The target is a bacterial DUF2922 domain-containing protein. Its binding site is a largely hydrophobic surface formed by strands, a helix and the adjoining loops.

Target sequence: MASYLEMLFRNQADQLVTISVIDPRPDITPGDVEAVMDTIIAQNIFTSPGGDLVAKVQARVIERTYTWYNMS

The starting design is a helical minibinder of 90 residues: DLEGLSFREFARRARERYRRLAETGEEDAASAWDAFLRFLGGSRILRRIYANSDPEDRRSLVELLRAYRALSASFPADLDEALDELAAEQ

Structure prediction before any mutation:
Amino acid sequence: MASYLEMLFRNQADQLVTISVIDPRPDITPGDVEAVMDTIIAQNIFTSPGGDLVAKVQARVIERTYTWYNMS
Amino acid sequence: DLEGLSFREFARRARERYRRLAETGEEDAASAWDAFLRFLGGSRILRRIYANSDPEDRRSLVELLRAYRALSASFPADLDEALDELAAEQ
């Protein structure tokens, strides 16, 4: 099972930009995520073709699971 | 030479590297944090960058790494130990 957290931002050109965390902790809260997104904007280390990240939009955790069918 | 950088200079270089990757379409959303941590290298470089930084940038560096650690189950162990020590100094 693979999972990742996607944090979605707007850049200076008003385009959506996603920053992801692989293997997110199972105990994170929405508040934890919001605080990190604020830090990312303030530190301005991550950027995009359309400029710096300037606003938070949303966040989501994505889990990928597989159902295998035996064909032999 | 990463050992001579302050956090401000390190962050600027990390930002430029990430921008170049995004422009070429080589950007992977997960790679932003991975690029930062790989560019940082390990606890020895982290401690040097911290030592080269003024108090405000020291707090910013610690805050950034704590933010990543708060979200990730696989934060590097050697960085984890160094981060605890540096945060305690504040």
């Amino acid at each position: 099972m693979a999972s990742y957290l996607e944090m979605l931002f707007r850049n200076q050109a008003d385009q959506l930009v996603t920053i992801s965390v692989i293997d997110p902790r199972p105990d994170i809260t929405p508040g934890d995520v919001e605080a990190v997104m604020d830090t990312i904007i303030a530190q301005n280390i991550f950027t995009s073709p359309g400029g710096d990240l300037v606003a938070k939009v949303q966040a989501r955790v994505i889990e990928r699971t597989y159902t295998w069918y035996n064909m032999s | 030479d990463l050992e001579g950088l302050s956090f401000r200079e390190f962050a600027r270089r990390a930002r430029e590297r990430y921008r170049r990757l995004a422009e070429t379409g080589e950007e992977d959303a997960a790679s932003a944090w991975d690029a930062f941590l790989r560019f940082l290298g390990g606890s020895r470089i982290l401690r040097r960058i911290y030592a080269n930084s003024d108090p405000e940038d020291r707090r910013s560096l610690v805050e950034l790494l704590r933010a990543y650690r708060a979200l990730s189950a696989s934060f590097p162990a050697d960085l984890d130990e160094a981060l605890d020590e540096l945060a305690a100094e504040q």

All structures and binding effects described here are predicted by computation, and none is measured. Each step applies substitutions to the best design so far. Substituted positions belong to the binder, and the residues they contact belong to the target.

The first step is A29S/W33V. A29, in a loop, grazes target S20, while W33 in helix 2 rests against V21, I40 and F46. With these substitutions in place, the target is predicted to be engaged less well than by the starting design. S29 reaches T18, but V33 retains only V21, and binder R15 loses its salt bridge to D52. Valine is probably too small to cover the surface that tryptophan spans.

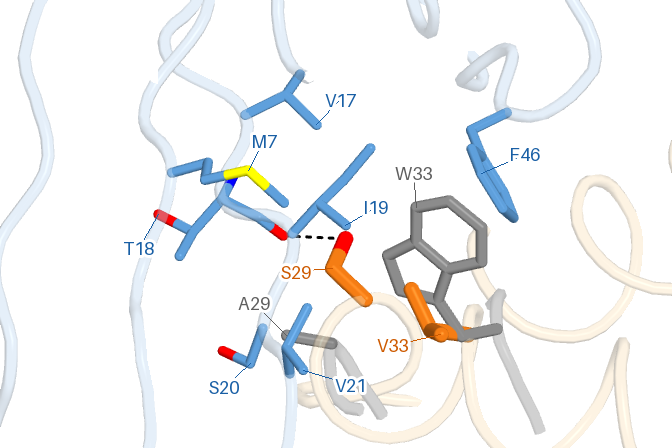
W33V/A29S near target T18, V21 and F46, with old side chains gray, new ones orange and target residues blue. Here and below, any dashes link polar atoms that lie close in one sampled model; some don't hold up in repeat predictions, and the text doesn't count them.

Next comes R19P/L71H. R19 in helix 1 touches target T47, and L71 in helix 4 sits in a pocket lined by L5, M7, V21, I28, D32, V33 and V36. The computed verdict is strongly destabilizing for binding. No reliable bound arrangement emerges, so contacts cannot explain it. Proline may disrupt the helix, and polar histidine may suit the pocket poorly.

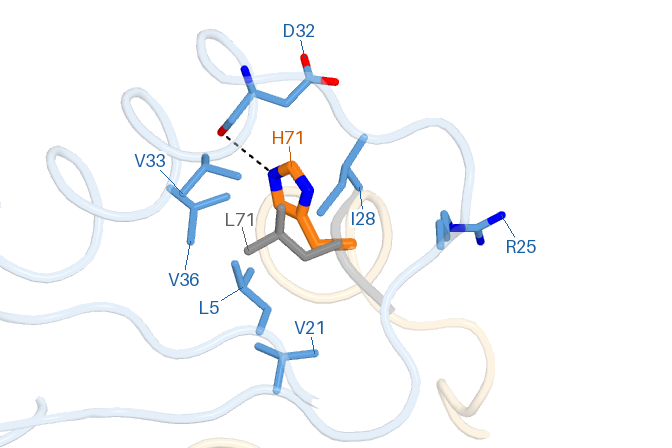
L71H among target V21, I28, V33 and V36.

F7S/R19S changes helix 1 residues that lie against target I45 and T47, respectively. In the model, the pair seems to diminish affinity. Neither serine holds a steady contact, and binder R15 lets go of N44, I45 and D52. Short polar side chains probably loosen the helix from this target loop.

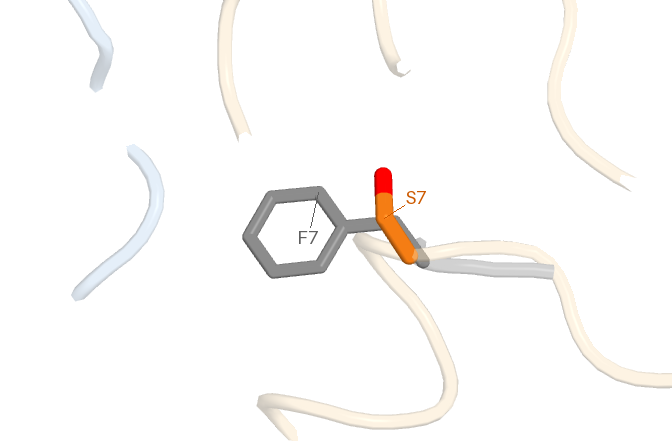
F7S, with the old binder overlaid on the new pose and no target residue near enough to show.

In A22I/D34E, A22 in helix 1 only brushes target P49, and D34 in helix 2 has no stable partner. Given these substitutions, the variant is expected to surpass the starting design in binding. Binder I22 makes no steady contact, but E34 reaches target I22, plausibly through its extra length. New hydrogen bonds join binder A30, S60 and S72 to target S20, Q43 and I22, so the benefit may be partly indirect. Both substitutions are carried forward.

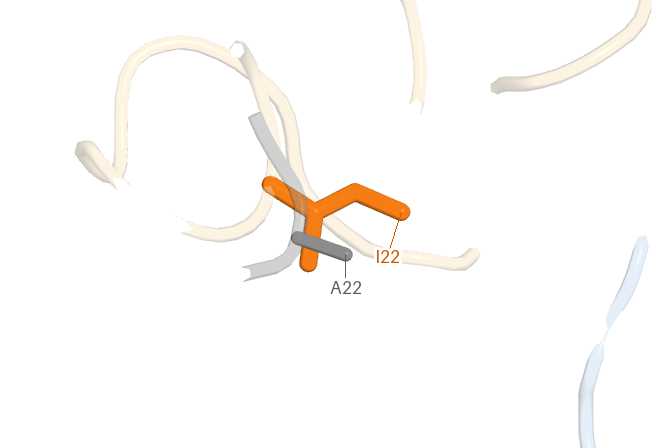
A22I, with the old binder overlaid on the new pose and no target residue within drawing range.

L64Q/S72Q alters L64, which leans from helix 4 onto target I45, and S72, a loop residue hydrogen-bonded to target I22 and R25. Prediction places the variant far below the best design so far. Q64 still meets I45 and Q72 keeps the I22 bond, but the R25 bond disappears, as does the contact of binder L71 with I28. A polar amide is probably a poor partner for I45, though either substitution could contribute.

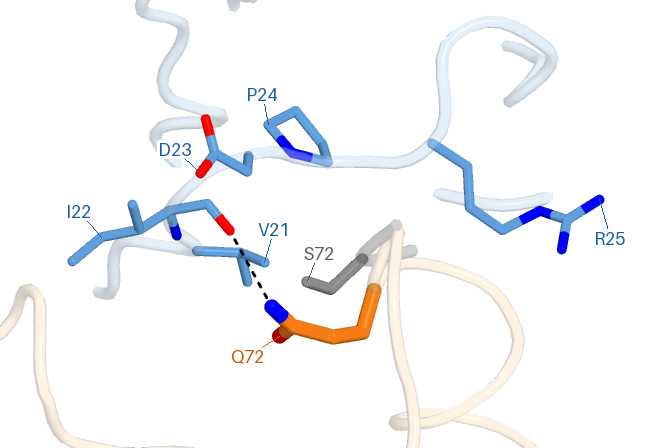
S72Q beside target I22, D23 and R25.

A29R/L64Q repeats the change beside target I45 and replaces A29, which now skims T18 and I19. Carrying this pair, the binder is impaired in predicted binding. R29 forms a salt bridge with E6, and Q64 touches Q43 and I45, but binder A30 loses its backbone bond to S20. Two losses with Q64 suggest, without isolating it, that this position prefers a hydrophobic residue.

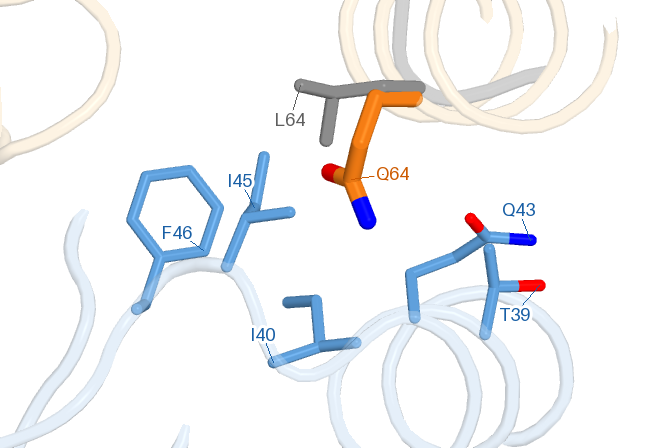
L64Q near target T39, Q43 and I45.

E34D/L71K shortens the residue touching target I22 and replaces the leucine in the pocket. With both in place, the target is predicted to be engaged far less well than by the best design so far. The model finds no dependable complex. The likely cause is the cost of burying a charged lysine, since D34 is compatible with the starting complex.

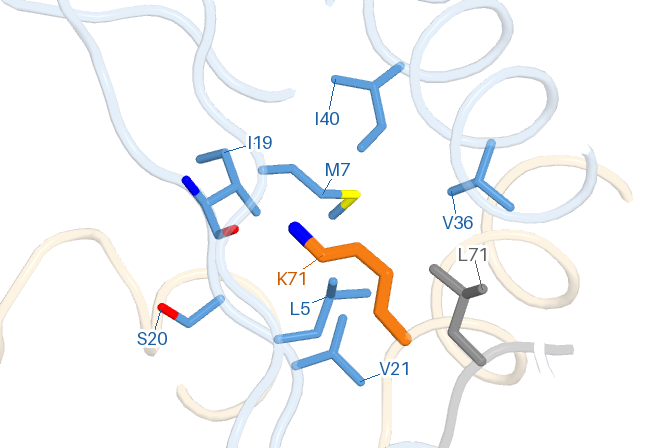
L71K, with the variant overlaid on the earlier pose, near target M7, V21 and V36.

I22V/L71A trims binder I22, which lacks a steady contact, and the pocket residue L71. The predicted effect is severely destabilizing for binding. V22 also lacks a partner, while A71 keeps the backbone bond to R25 but touches only V21 in the pocket. Alanine presumably leaves the hollow underfilled.

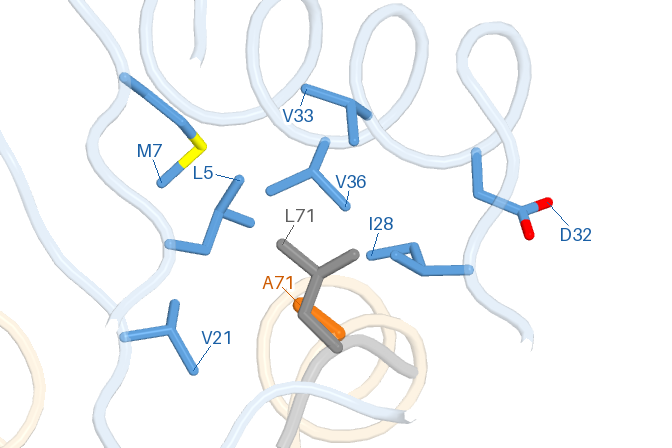
L71A amid target M7, V21, I28 and V36.

A11L/S74E changes A11, which faces target I45 from helix 1, and S74, a loop residue against D23. The pair appears to lower the modelled affinity. L11 still meets I45, but binder F36 no longer does, and E74 hardly reaches D23. Leucine may crowd its neighbors, and glutamate may be repelled by the aspartate.

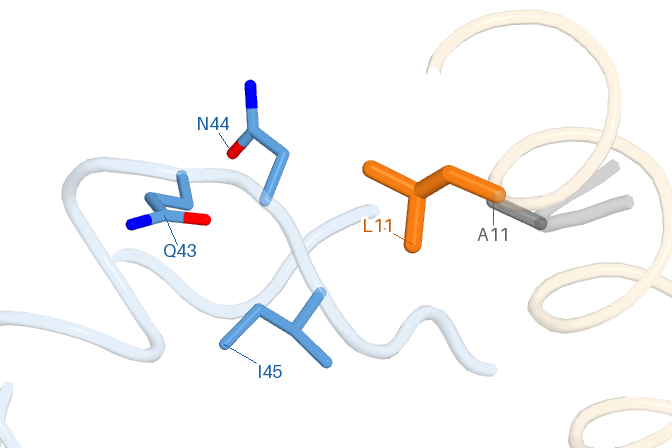
A11L beside target Q43, N44 and I45.

R69A/A73R involves residues that hydrogen-bond through their backbones, R69 to target R25 and A73 to D23. This variant is expected to fall short of the best design so far. Both bonds survive, and R73 adds a salt bridge to D23 and packing against R25 and P26. However, binder S60 and S72 lose their bonds to Q43 and R25. A salt bridge at the edge of the site may not repay those losses.

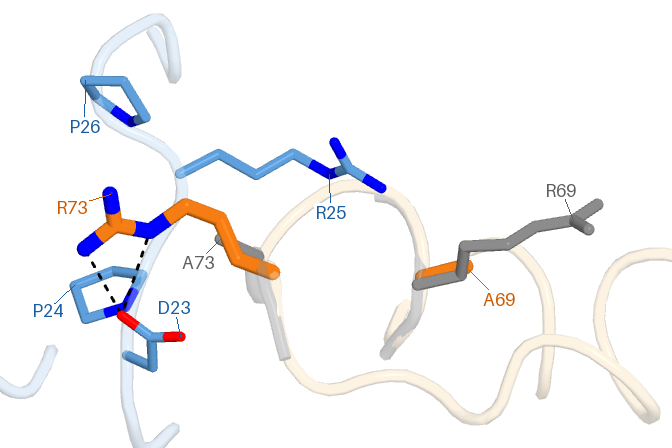
A73R/R69A along target D23, P24, R25 and P26.

A11L/Y68V combines the change beside target I45 with one at Y68, which rests on V21 from helix 4. The calculation ranks it below the best design so far. L11 retains I45, but V68 has no lasting contact, and binder L71 slips from I28. Valine apparently lacks the reach of the aromatic ring.

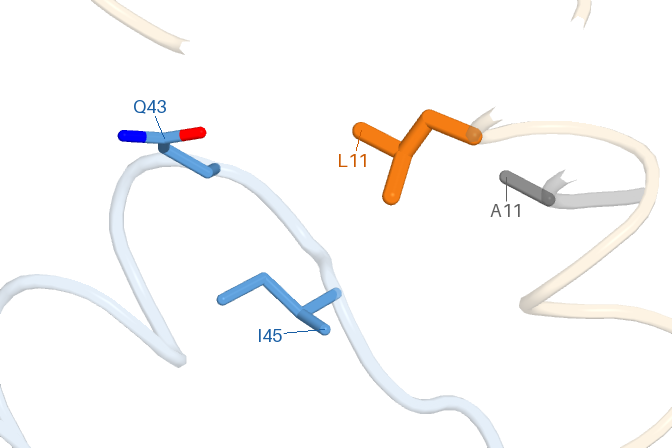
A11L next to target Q43 and I45.

A11L/W33Y pairs the same substitution with a change at W33, now against target I40 and F46. Carrying both, the binder is predicted to bind less well. Y33 touches M7 and V21 as well as I40 and F46, yet binder F36 loses I45 and L71 loses I28. Every variant with A11L has fared worse, which casts suspicion on leucine and leaves the effect of tyrosine uncertain.

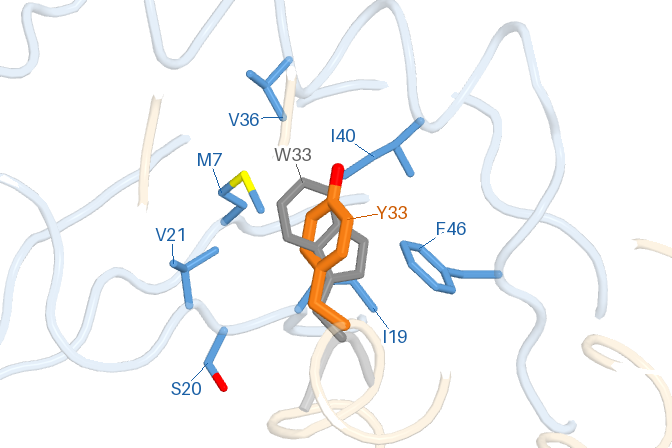
W33Y among target M7, V21, I40 and F46.

A30S/L71I alters loop residue A30, backbone-bonded to target S20, and the leucine in the pocket. With this pair in place, the target is predicted to be engaged better than by the best design so far. I71 contacts V21, I28, D32 and V36 and keeps the R25 bond, while giving up M7 and V33. S30 makes only glancing contact, and binder A29 now bonds to S20. Isoleucine's branching may fit the pocket better. Both substitutions are carried forward.

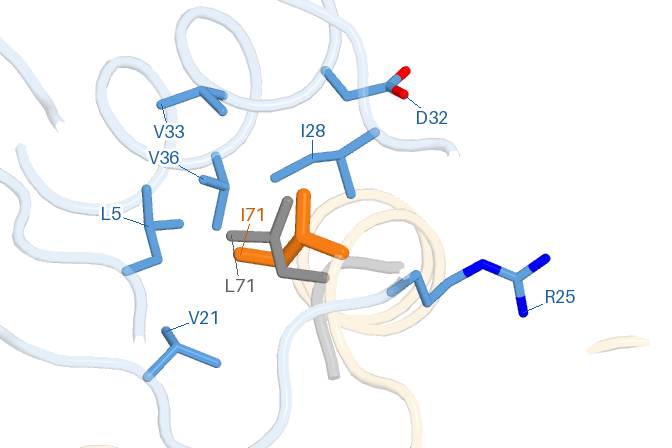
L71I surrounded by target V21, I28, D32 and V36.

A29P/A70L replaces that bonded A29, along with A70, which lightly touches target R25, I28 and D32. The computed verdict is destabilizing for binding. L70 settles against D32, but P29 merely grazes T18. Proline has no amide hydrogen and restricts the backbone, either of which could explain the lost S20 bond.

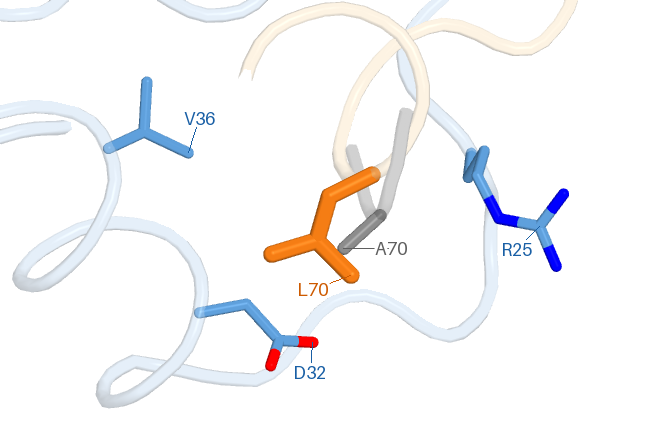
A70L near target R25, D32 and V36.

E56A/L64V lies in helix 4, where E56 has no steady partner and L64 contacts target T39 and I45. The pair seems to weaken predicted affinity. A56 remains out of contact, and V64 trades T39 for Q43 while keeping I45. Hydrophobicity alone may be insufficient at position 64, with leucine's length also mattering.

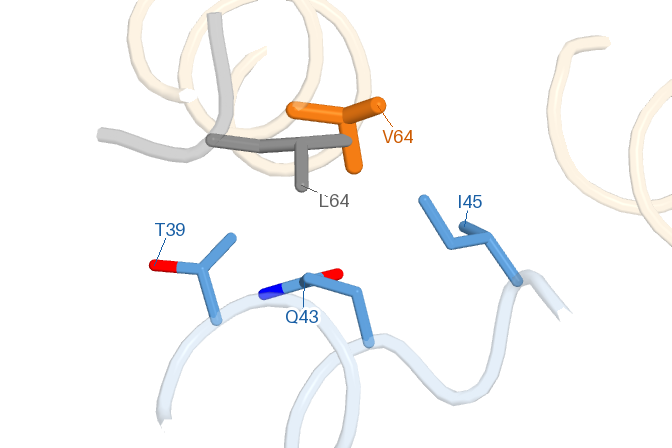
L64V beside target T39, Q43 and I45.

R19L/I71L replaces the arginine on target T47 and returns leucine to the pocket. Given these changes, the variant is expected to trail the best design so far. L19 moves to P49, and L71 reaches L5, M7 and V33 but misses I28. Broader pocket contact may be worth less than the right fit, although losing T47 could also account for the result.

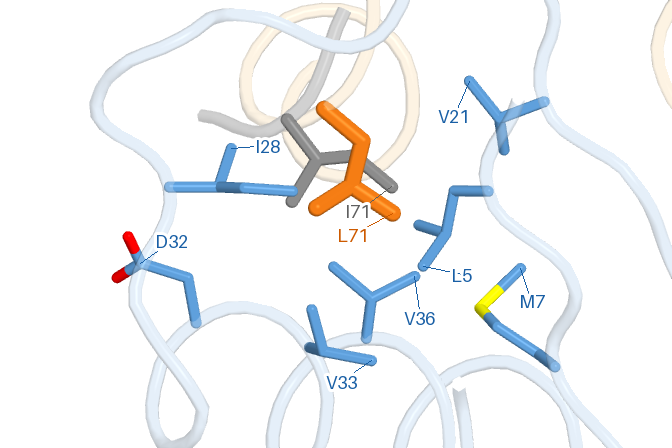
I71L among target L5, M7, I28 and V33.

S30A/S74N changes loop residues in faint contact, S30 with target S20 and I22, and S74 with D23. Prediction puts it about level with the best design so far, which is retained. A30 has no steady contact, and N74 hydrogen-bonds to D23. The tolerance of alanine at position 30 hints that L71I supplies the earlier gain, unless N74 masks a loss.

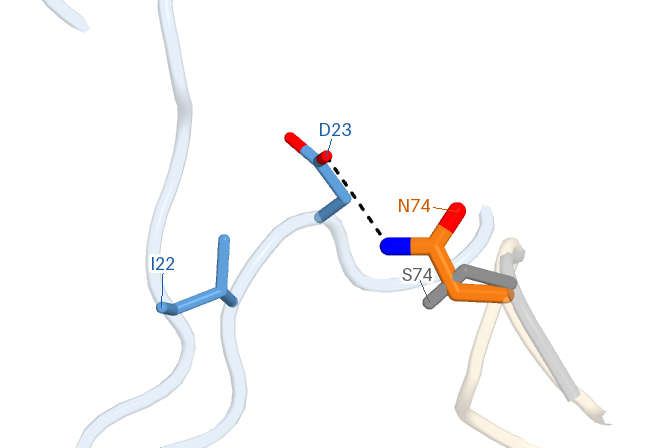
S74N next to target I22 and D23.

A67F/I71M changes A67, which faces target V36, and the neighboring pocket residue I71. Carrying this pair, the binder is greatly impaired in predicted binding. F67 touches V36 and T39, while M71 contacts I28, V33 and V36 but leaves V21 and D32. Binder Y18 and F36 both lose F46. The bulky ring may displace helix 4, and flexible methionine may anchor it less firmly.

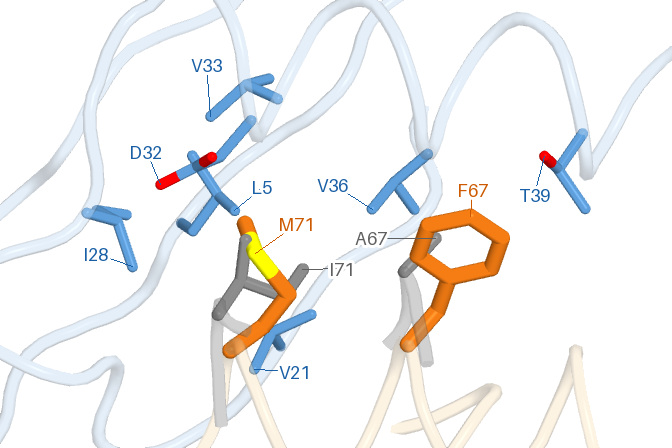
I71M/A67F near target V21, I28, V36 and T39.

The best design overall carries A22I/A30S/D34E/L71I and is predicted to bind far better than the start, with a confidently modelled interface.

Final sequence: DLEGLSFREFARRARERYRRLIETGEEDASSAWEAFLRFLGGSRILRRIYANSDPEDRRSLVELLRAYRAISASFPADLDEALDELAAEQ

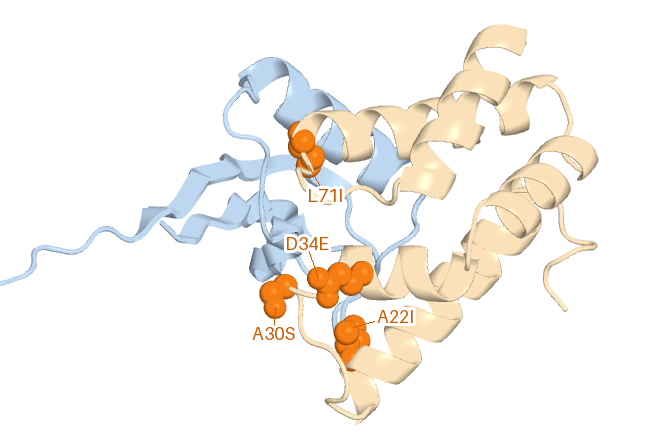
The final complex, with the target pale blue, the binder pale orange and the side chains of A22I/A30S/D34E/L71I as orange spheres.

The predictions favor a branched hydrophobic anchor at binder position 71, with isoleucine apparently best suited to the pocket around target V21, I28 and V36. Nearby, they favor a small A67, an aromatic Y68 on V21, and leucine at 64. Binder Y18, W33 and F36 cover the patch around target I45 and F46 with aromatic rings, while F7, R15 and R19 hold the stretch from Q43 to T47. Backbone hydrogen bonds from binder positions 29, 71 and 73 secure target S20, R25 and D23, and binder I22 and E34 are favored as a pair.

Because the substitutions come in pairs, individual blame remains an inference. The predictions nevertheless argue against polar, charged or tiny residues at 71, proline at 19 or 29, glutamine at 64, extra bulk at 11 or 67, and shrinking the aromatic side chains. They favor preserving the hydrophobic fit over adding salt bridges around it.